# Mutating a nanobody against a Camelina DUF724 protein

The starting design is a nanobody that lies across a helical face of DUF724 domain-containing protein 4-like from Camelina sativa. All structures and binding outcomes here are computed, and none comes from an experiment.

Target: MTLILYTIKAILIVDVPPPGSGEDIVLPFTKTLDYWKEYELSEFYNRIPQRPHFRPLFYSLGIFREWVALSLTMTFIELTKIVDDIGEDTPRSKLDGYKEASEMLEEHGFDVKAPLSRIKELLSVVKNGLKNIIEEQKGVEKDV

Starting nanobody: EVQLVESGGGLVQAGGSLRLSCVASGILIEFSLIAWYRQPPGNERDWVATINIRMTMYADSVKGRFTVSRDNAKNTLYLQMNSLEPEDTATYYCWDFIRQIWGQGTLVTVSS

This is the structural model for those sequences.
């Protein structure tokens, strides 16, 4: 087990083509945990139909694959809830973290277009707000 | 870049307690799947506990004695270790399952 964990860090998820449809998805694990029903019935999970492939997990420890996949599913649900409620006052460090988490989920086949679009919109407002403050400071200093 | 840094290890008497910290950077701890592992002297790394956004799991050898928690504002994970036994002597590591990153480790020595 420990040897596999060290080796997996060196193996990148790579060359398997994406499946063509939901019927074609081959998961790297079998769903055996009762928690799947709870999470897959969540309102936030079903807002847009989700068909994650979890393809990066083919190169991870086999006995932990289902647990990691379930954890990613829970993360998707929680990220979606949080991003629904954030606004322009959200710190940039949080927005960067939400973006990183969304991109990680996207690598596993979650549809994160909506939360990513919202996060990017907010990052643009923060950046433009700083630009406007800088331009206003320059204007005040020079108008006399 | 993602980094995990453990601290809080030290020498403690059997029956005593310690709290370990794992400070993350480059990720949000609240969206991470973090495990605590330990490596007893001369042995392999063994799984101790796992935390994700909502759930914790523990190895049977530590259930009821160890508790994971987190402080999202400090981006920090904690391992509260109570009722320590000499068999708990090890270097304790944080591991991120998804990003496959180890921390540097922190040494815990439990004397009899």

CDR1 sits by the target's Tyr98, CDR2 covers Trp67 and Met74, and CDR3 reaches Val68 and Glu100. Numbering is sequential along each chain, not an antibody scheme. Mutations are always in the binder, and three-letter names denote target residues unless marked as the binder's. Each design is built from and compared with the reference, the best design so far.

## F31S, F97L, R99L

Q: Binder Phe31 nestles among Thr75, Leu79, Ile82, Tyr98 and Ala101. Binder Phe97 touches Phe64 and Val68, and binder Arg99 pairs with Glu100. What follows from replacing all three?

A: The design is a much poorer predicted binder, with no reliable pose. Serine probably underfills the largely hydrophobic pocket, though the other mutations may contribute.

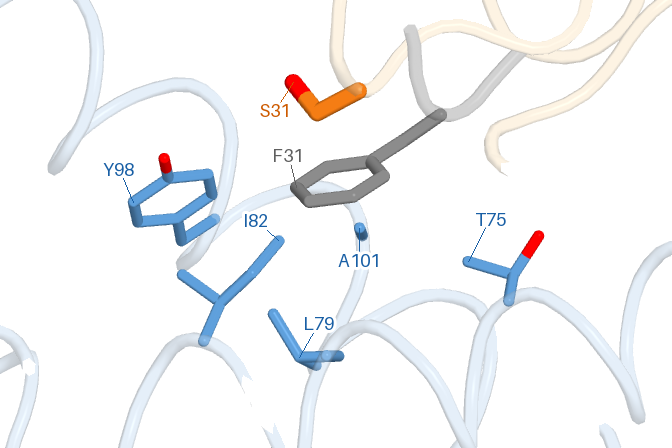
F31S beside Thr75, Leu79 and Tyr98, with the old side chain gray, the new one orange and target residues blue. Here and below, any dashes link polar atoms that lie close in one sampled model; the discussion ignores those that don't recur across predictions.

## L28Q, N52Q, I98K

Q: Binder Leu28 rests on Lys94, Gly97 and Tyr98, binder Asn52 hydrogen-bonds to Ser71, and binder Ile98 contacts Leu72 and Met104. How do these polar replacements fare?

A: They give a poorer predicted binder. The pose shifts and the Ser71 bond survives, but position 28 leaves Tyr98 and position 98 turns to Glu100. Lost hydrophobic packing is a plausible cause.

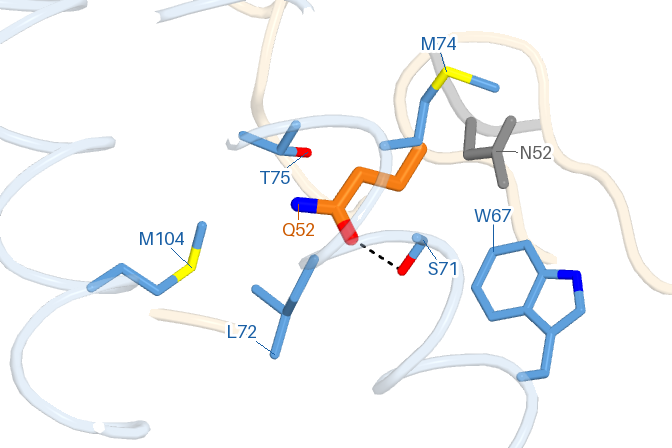
N52Q near Trp67, Ser71 and Met74.

## M55I, M57K, I98T

Q: Binder Met55 lies against Tyr35, Trp67 and Met74, binder Met57 against Trp67, and binder Ile98 against Leu72 and Met104. What do these mutations do?

A: This is a better predicted binder and becomes the reference. All three positions keep their partners, and the threonine adds Val68. In the shifted pose, binder Arg54 hydrogen-bonds to Tyr39. The fit may be closer, but no mutation can be credited alone.

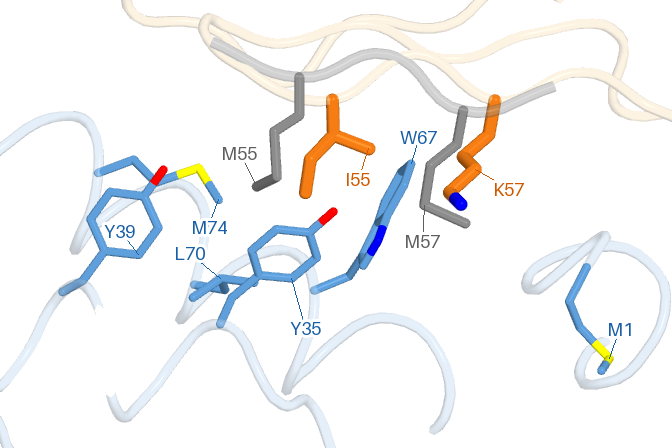
M55I and M57K near Tyr35, Trp67 and Met74.

## E30Q, I53L, I55F

Q: Binder Glu30 forms a salt bridge with Lys94, binder Ile53 touches Met74 and Glu78, and binder Ile55 meets Tyr35, Trp67 and Met74. Does changing them matter?

A: The design is about as good a predicted binder, so the reference stays. Leucine and phenylalanine keep the old partners, while glutamine only grazes Lys94. The salt bridge seems dispensable in this combination.

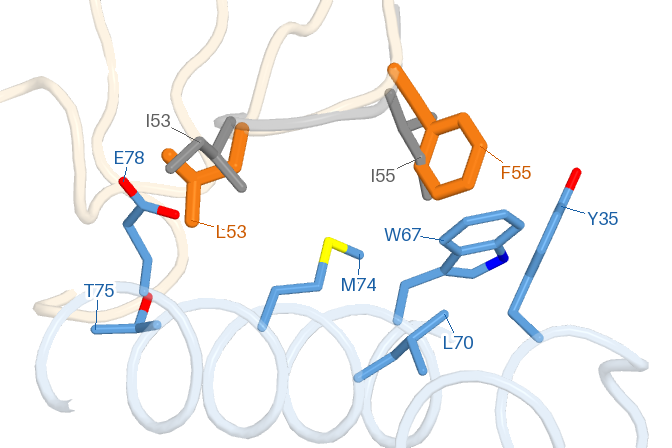
I55F and I53L near Trp67, Met74 and Glu78.

## F31L, L33A, I53P, R54K

Q: Binder Phe31 fills the Tyr98 pocket, and binder Leu33 covers Trp67, Val68 and Ser71. Binder Ile53 touches Met74 and Glu78, while binder Arg54 bonds to Glu38 and Tyr39. What happens with smaller side chains?

A: A better predicted binder results, and all four mutations carry forward. Binder Leu31 keeps most pocket contacts and gains a backbone hydrogen bond to Thr75. The alanine makes little contact, the proline rests on Met74, and the lysine pairs with Glu78, though near Lys81. Reduced bulk may let the nanobody reseat, as binder Asn72 now forms a backbone hydrogen bond with Lys94.

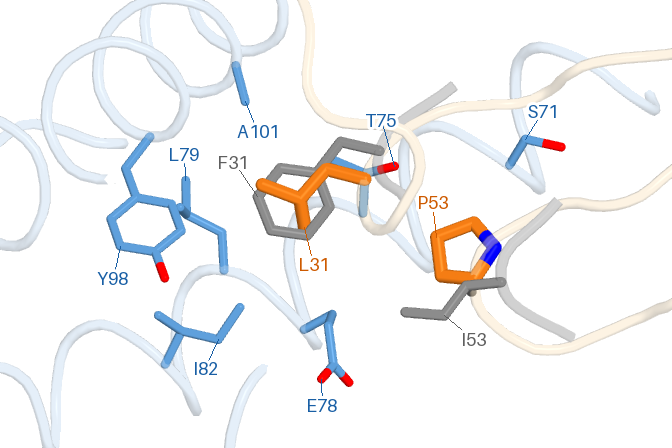
F31L and I53P near Thr75, Glu78 and Tyr98.

## N52Y, K54V, Q100S

Q: Binder Asn52 hydrogen-bonds to Ser71, binder Lys54 pairs with Glu78, and binder Gln100 bonds to Ser60 and touches Leu61. How does this exchange fare?

A: It yields a poorer predicted binder. Tyrosine and valine still pack around Met74, but all three polar links vanish, which the new packing apparently cannot offset.

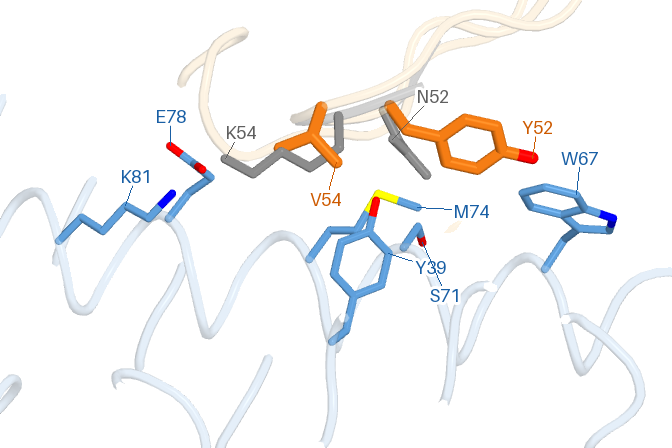
K54V and N52Y near Ser71, Met74 and Glu78.

## E30Y, T50V, N52I

Q: Binder Glu30 pairs with Lys94, binder Thr50 touches Trp67, and binder Asn52 bonds to Ser71. What comes of making them more hydrophobic?

A: The design is a far poorer predicted binder. Tyrosine bonds to Tyr98, but valine leaves Trp67 and isoleucine cannot bond to Ser71. The pose shifts and position 31 loses its Thr75 bond, suggesting that the polar residues help align the loops.

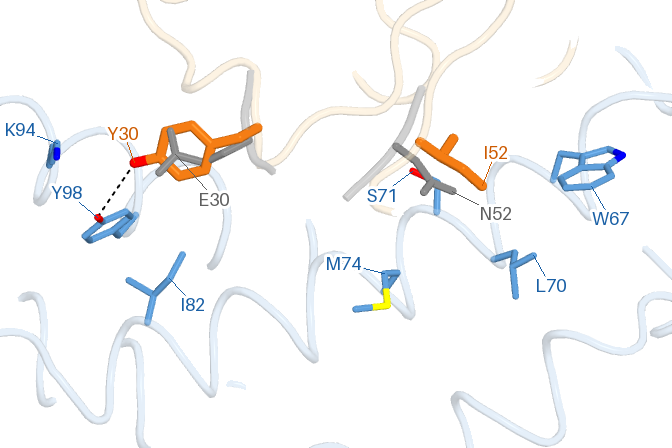
N52I and E30Y near Ser71, Lys94 and Tyr98.

## L28W, E30V, K54L

Q: Binder Leu28 lies over Gly97, while binder Glu30 and Lys54 pair with Lys94 and Glu78. What is the effect of these replacements?

A: They make a much poorer predicted binder whose placement is uncertain. Tryptophan may crowd the helix just as two salt bridges are removed.

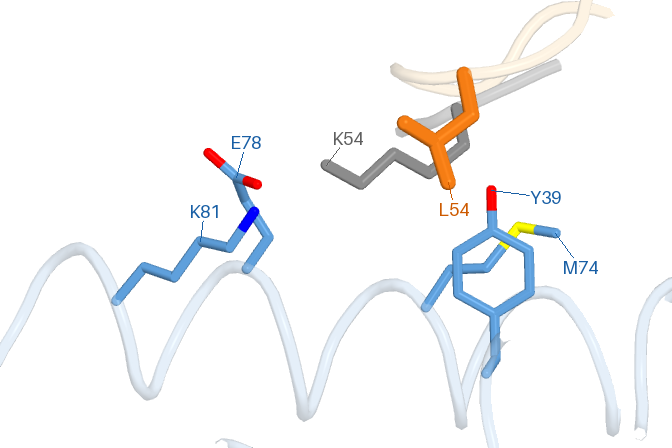
K54L overlaid on the reference pose, near Tyr39, Glu78 and Lys81.

## E30R, N52T, I55F

Q: Binder Glu30 engages Lys94, binder Asn52 bonds to Ser71, and binder Ile55 sits by Trp67. How does this set, including a charge reversal, perform?

A: The result is a far poorer predicted binder. Arginine pairs with Glu78, which binder Lys54 loses, and threonine gives up Ser71. Phenylalanine keeps its partners and was tolerated earlier, so the other two mutations are likelier causes.

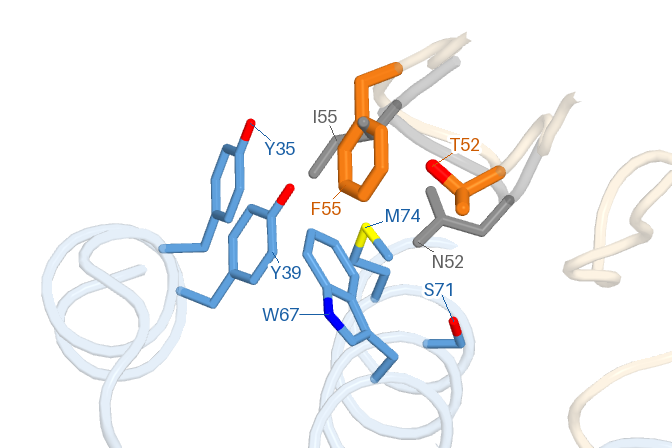
I55F and N52T near Trp67, Ser71 and Met74.

## E30Y, L31I, P53A, K57R

Q: Binder Glu30 pairs with Lys94, binder Leu31 occupies the pocket, binder Pro53 touches Met74, and binder Lys57 brushes Tyr35. What do these four mutations bring?

A: They bring a poorer predicted binder. Tyrosine bonds to Tyr98, alanine adds Glu78 and arginine reaches Trp67. Isoleucine keeps the Thr75 backbone bond but packs only against Tyr98, so its branching may suit the pocket less well.

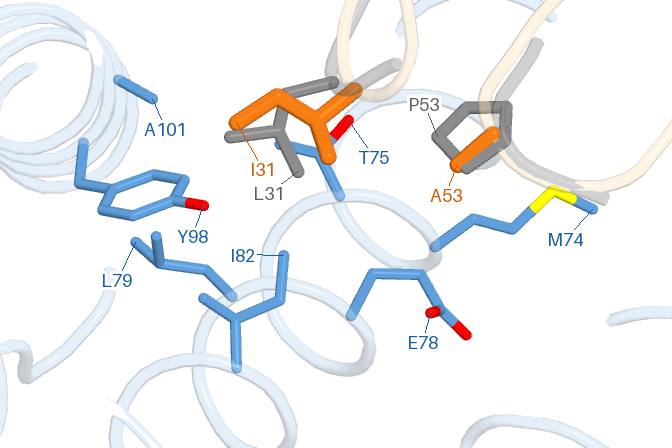
L31I and P53A near Thr75, Leu79 and Tyr98.

## G26E, F97L, R99M, Q100N

Q: Binder Gly26 skims Glu100, and binder Phe97 contacts Phe64, Trp67 and Val68. Binder Arg99 pairs with Glu100, and binder Gln100 bonds to Ser60. What follows when all four change?

A: This design is a poorer predicted binder. Leucine retains only Val68, and the other three make little or no contact. Losing the Glu100 salt bridge while adding an acid nearby may be the cost.

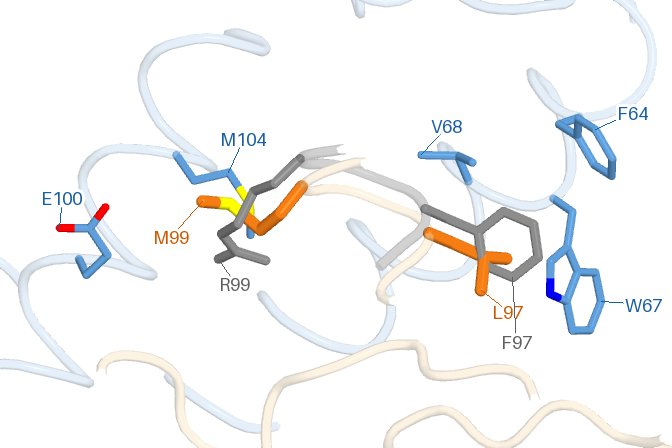
F97L and R99M near Val68, Glu100 and Met104.

## G26N, I27M, R99Y

Q: Binder Gly26 and Ile27 hardly reach Glu100, while binder Arg99 pairs with it and touches Met104. How do the replacements compare?

A: Together they make a poorer predicted binder. The first two add no contact, and tyrosine hydrogen-bonds to Glu100 but leaves Met104. A neutral group probably serves this acid less well than arginine.

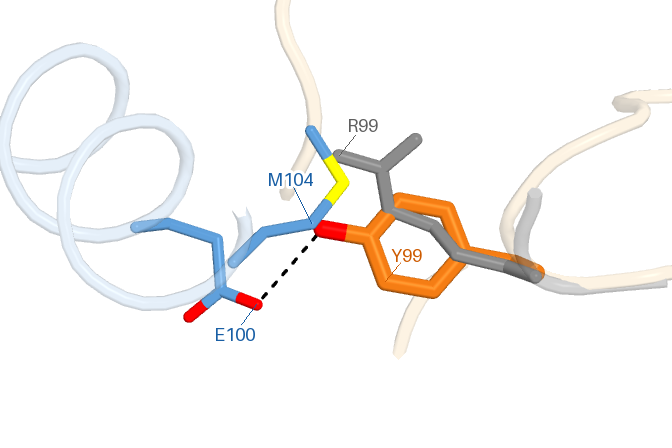
R99Y near Glu100 and Met104.

## K54E, F97E, Q100N

Q: Binder Lys54 lies between Glu78 and Lys81, binder Phe97 contacts Phe64, Trp67 and Val68, and binder Gln100 bonds to Ser60. What happens with two new acids and a shorter amide?

A: The design is a better predicted binder and takes over as the reference. Binder Glu54 pairs with Lys81 and hydrogen-bonds to Tyr39, despite nearby Glu78. Binder Glu97 hydrogen-bonds to Trp67. These links may outweigh the lost aromatic packing and the lost bonds to Ser60 and Thr75.

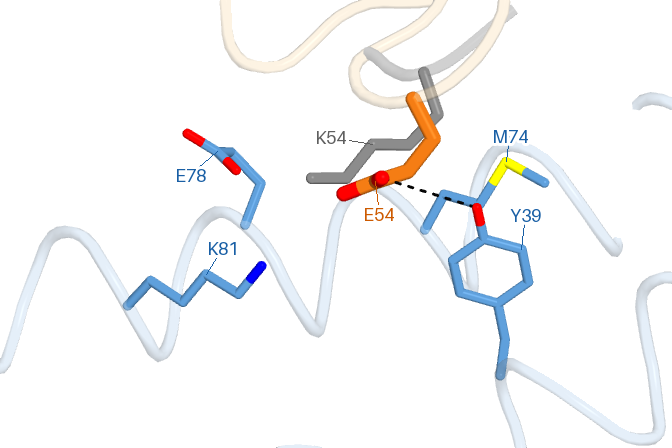
K54E near Tyr39, Glu78 and Lys81.

## L28F, L31Y, S32G, R99K

Q: Binder Leu28 and Leu31 both contact Tyr98, binder Ser32 grazes Thr75, and binder Arg99 pairs with Glu100. How does this more aromatic design fare?

A: It is a much poorer predicted binder and finds no dependable pose. The rings may crowd the helices, though phenylalanine once fitted at 31, and glycine may loosen the loop.

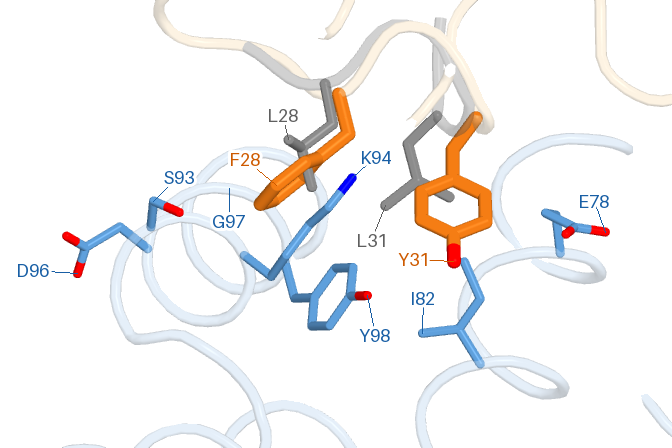
L31Y and L28F overlaid on the reference pose, near Ile82, Gly97 and Tyr98.

## L31N, I55W, T98W

Q: Binder Leu31 fills the pocket, binder Ile55 sits among Tyr35, Trp67 and Met74, and binder Thr98 touches Leu72. What do an amide and two tryptophans do?

A: They produce a far poorer predicted binder that cannot be placed with confidence. A polar group in the pocket and excess bulk elsewhere are both plausible causes.

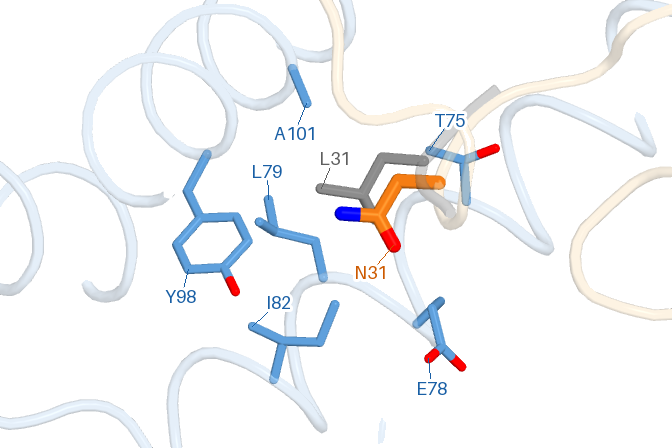
L31N overlaid on the reference pose, near Leu79, Ile82 and Tyr98.

## E30Y, N52H, E54F, K57Y

Q: Binder Glu30 and Glu54 pair with Lys94 and Lys81, binder Asn52 bonds to Ser71, and binder Lys57 rests on Trp67. What if all become rings?

A: Again the design is a much poorer predicted binder, with its pose unresolved. Removing both salt bridges while adding bulk probably disrupts the fit.

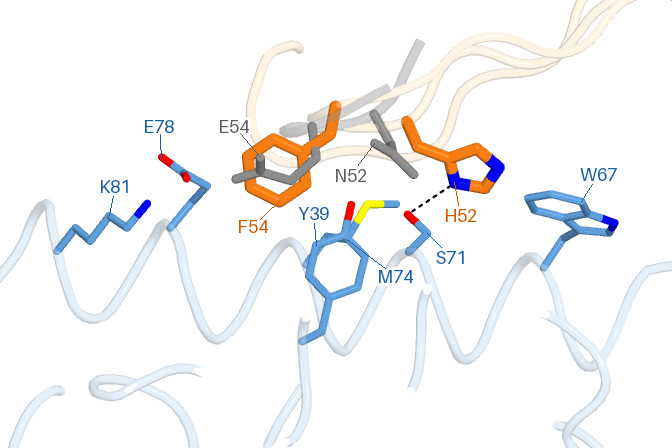
E54F and N52H overlaid on the reference pose, near Tyr39, Ser71 and Lys81.

## G26R, L28D, P53S, I55Y

Q: Binder Gly26 skims Glu100, and binder Leu28 covers Lys94, Gly97 and Tyr98. Binder Pro53 and Ile55 both pack against Met74. How do more polar residues perform?

A: A far poorer predicted binder emerges. Aspartate pairs with Lys94 and tyrosine bonds to Ser71, but arginine and serine make scant contact. The new bonds seemingly cannot replace the packing lost at 28, 53 and 55.

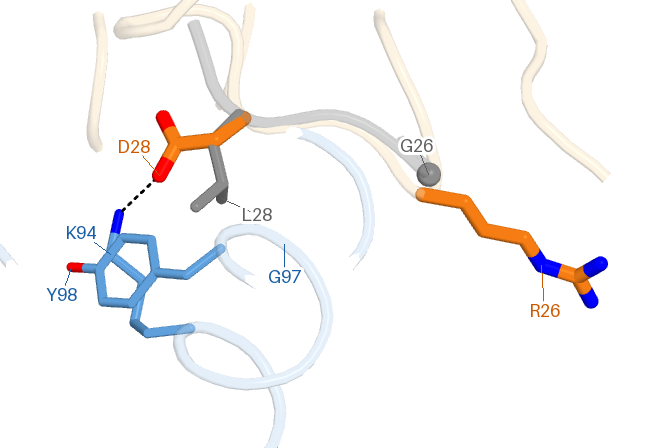
L28D and G26R near Lys94, Gly97 and Tyr98.

## The final design

The best design carries F31L, L33A, I53P, K57 and T98 from M57K and I98T, along with M55I, R54E (by way of lysine), F97E and Q100N. It is a far better predicted binder than the start, with a confidently modelled interface.

Final nanobody: EVQLVESGGGLVQAGGSLRLSCVASGILIELSAIAWYRQPPGNERDWVATINPEITKYADSVKGRFTVSRDNAKNTLYLQMNSLEPEDTATYYCWDETRNIWGQGTLVTVSS

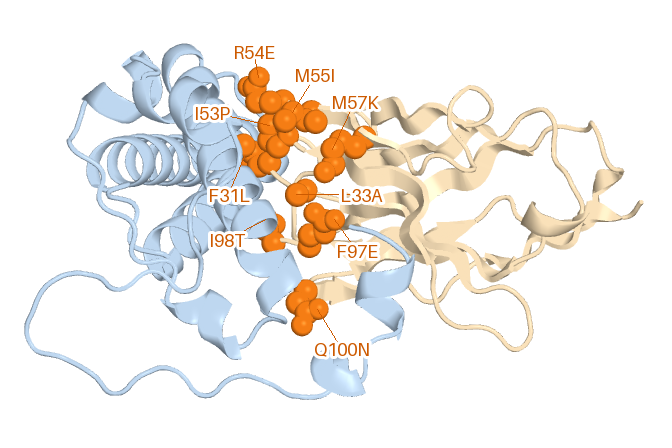
The final complex, with the target pale blue, the binder pale orange and side chains that differ from the start as orange spheres.

## What this target wants

The predictions favor moderate-sized hydrophobic side chains at three binder positions: leucine at 31 among Leu79, Ile82 and Tyr98, leucine at 28 over Gly97, and isoleucine at 55 by Trp67 and Met74, where phenylalanine is also tolerated. Compact residues suit 33, 53 and 98.

Around this packing, they favor asparagine at 52 for Ser71, arginine at 99 for Glu100, and glutamates at 54 for Lys81 and Tyr39 and at 97 for Trp67. Glutamate at 30 pairs with Lys94, though glutamine is tolerated there.

They disfavor polar residues at 28 or 31, replacing the asparagine at 52 or the arginine at 99, and adding several bulky rings. Because the mutations come in groups, each single-position preference remains an inference.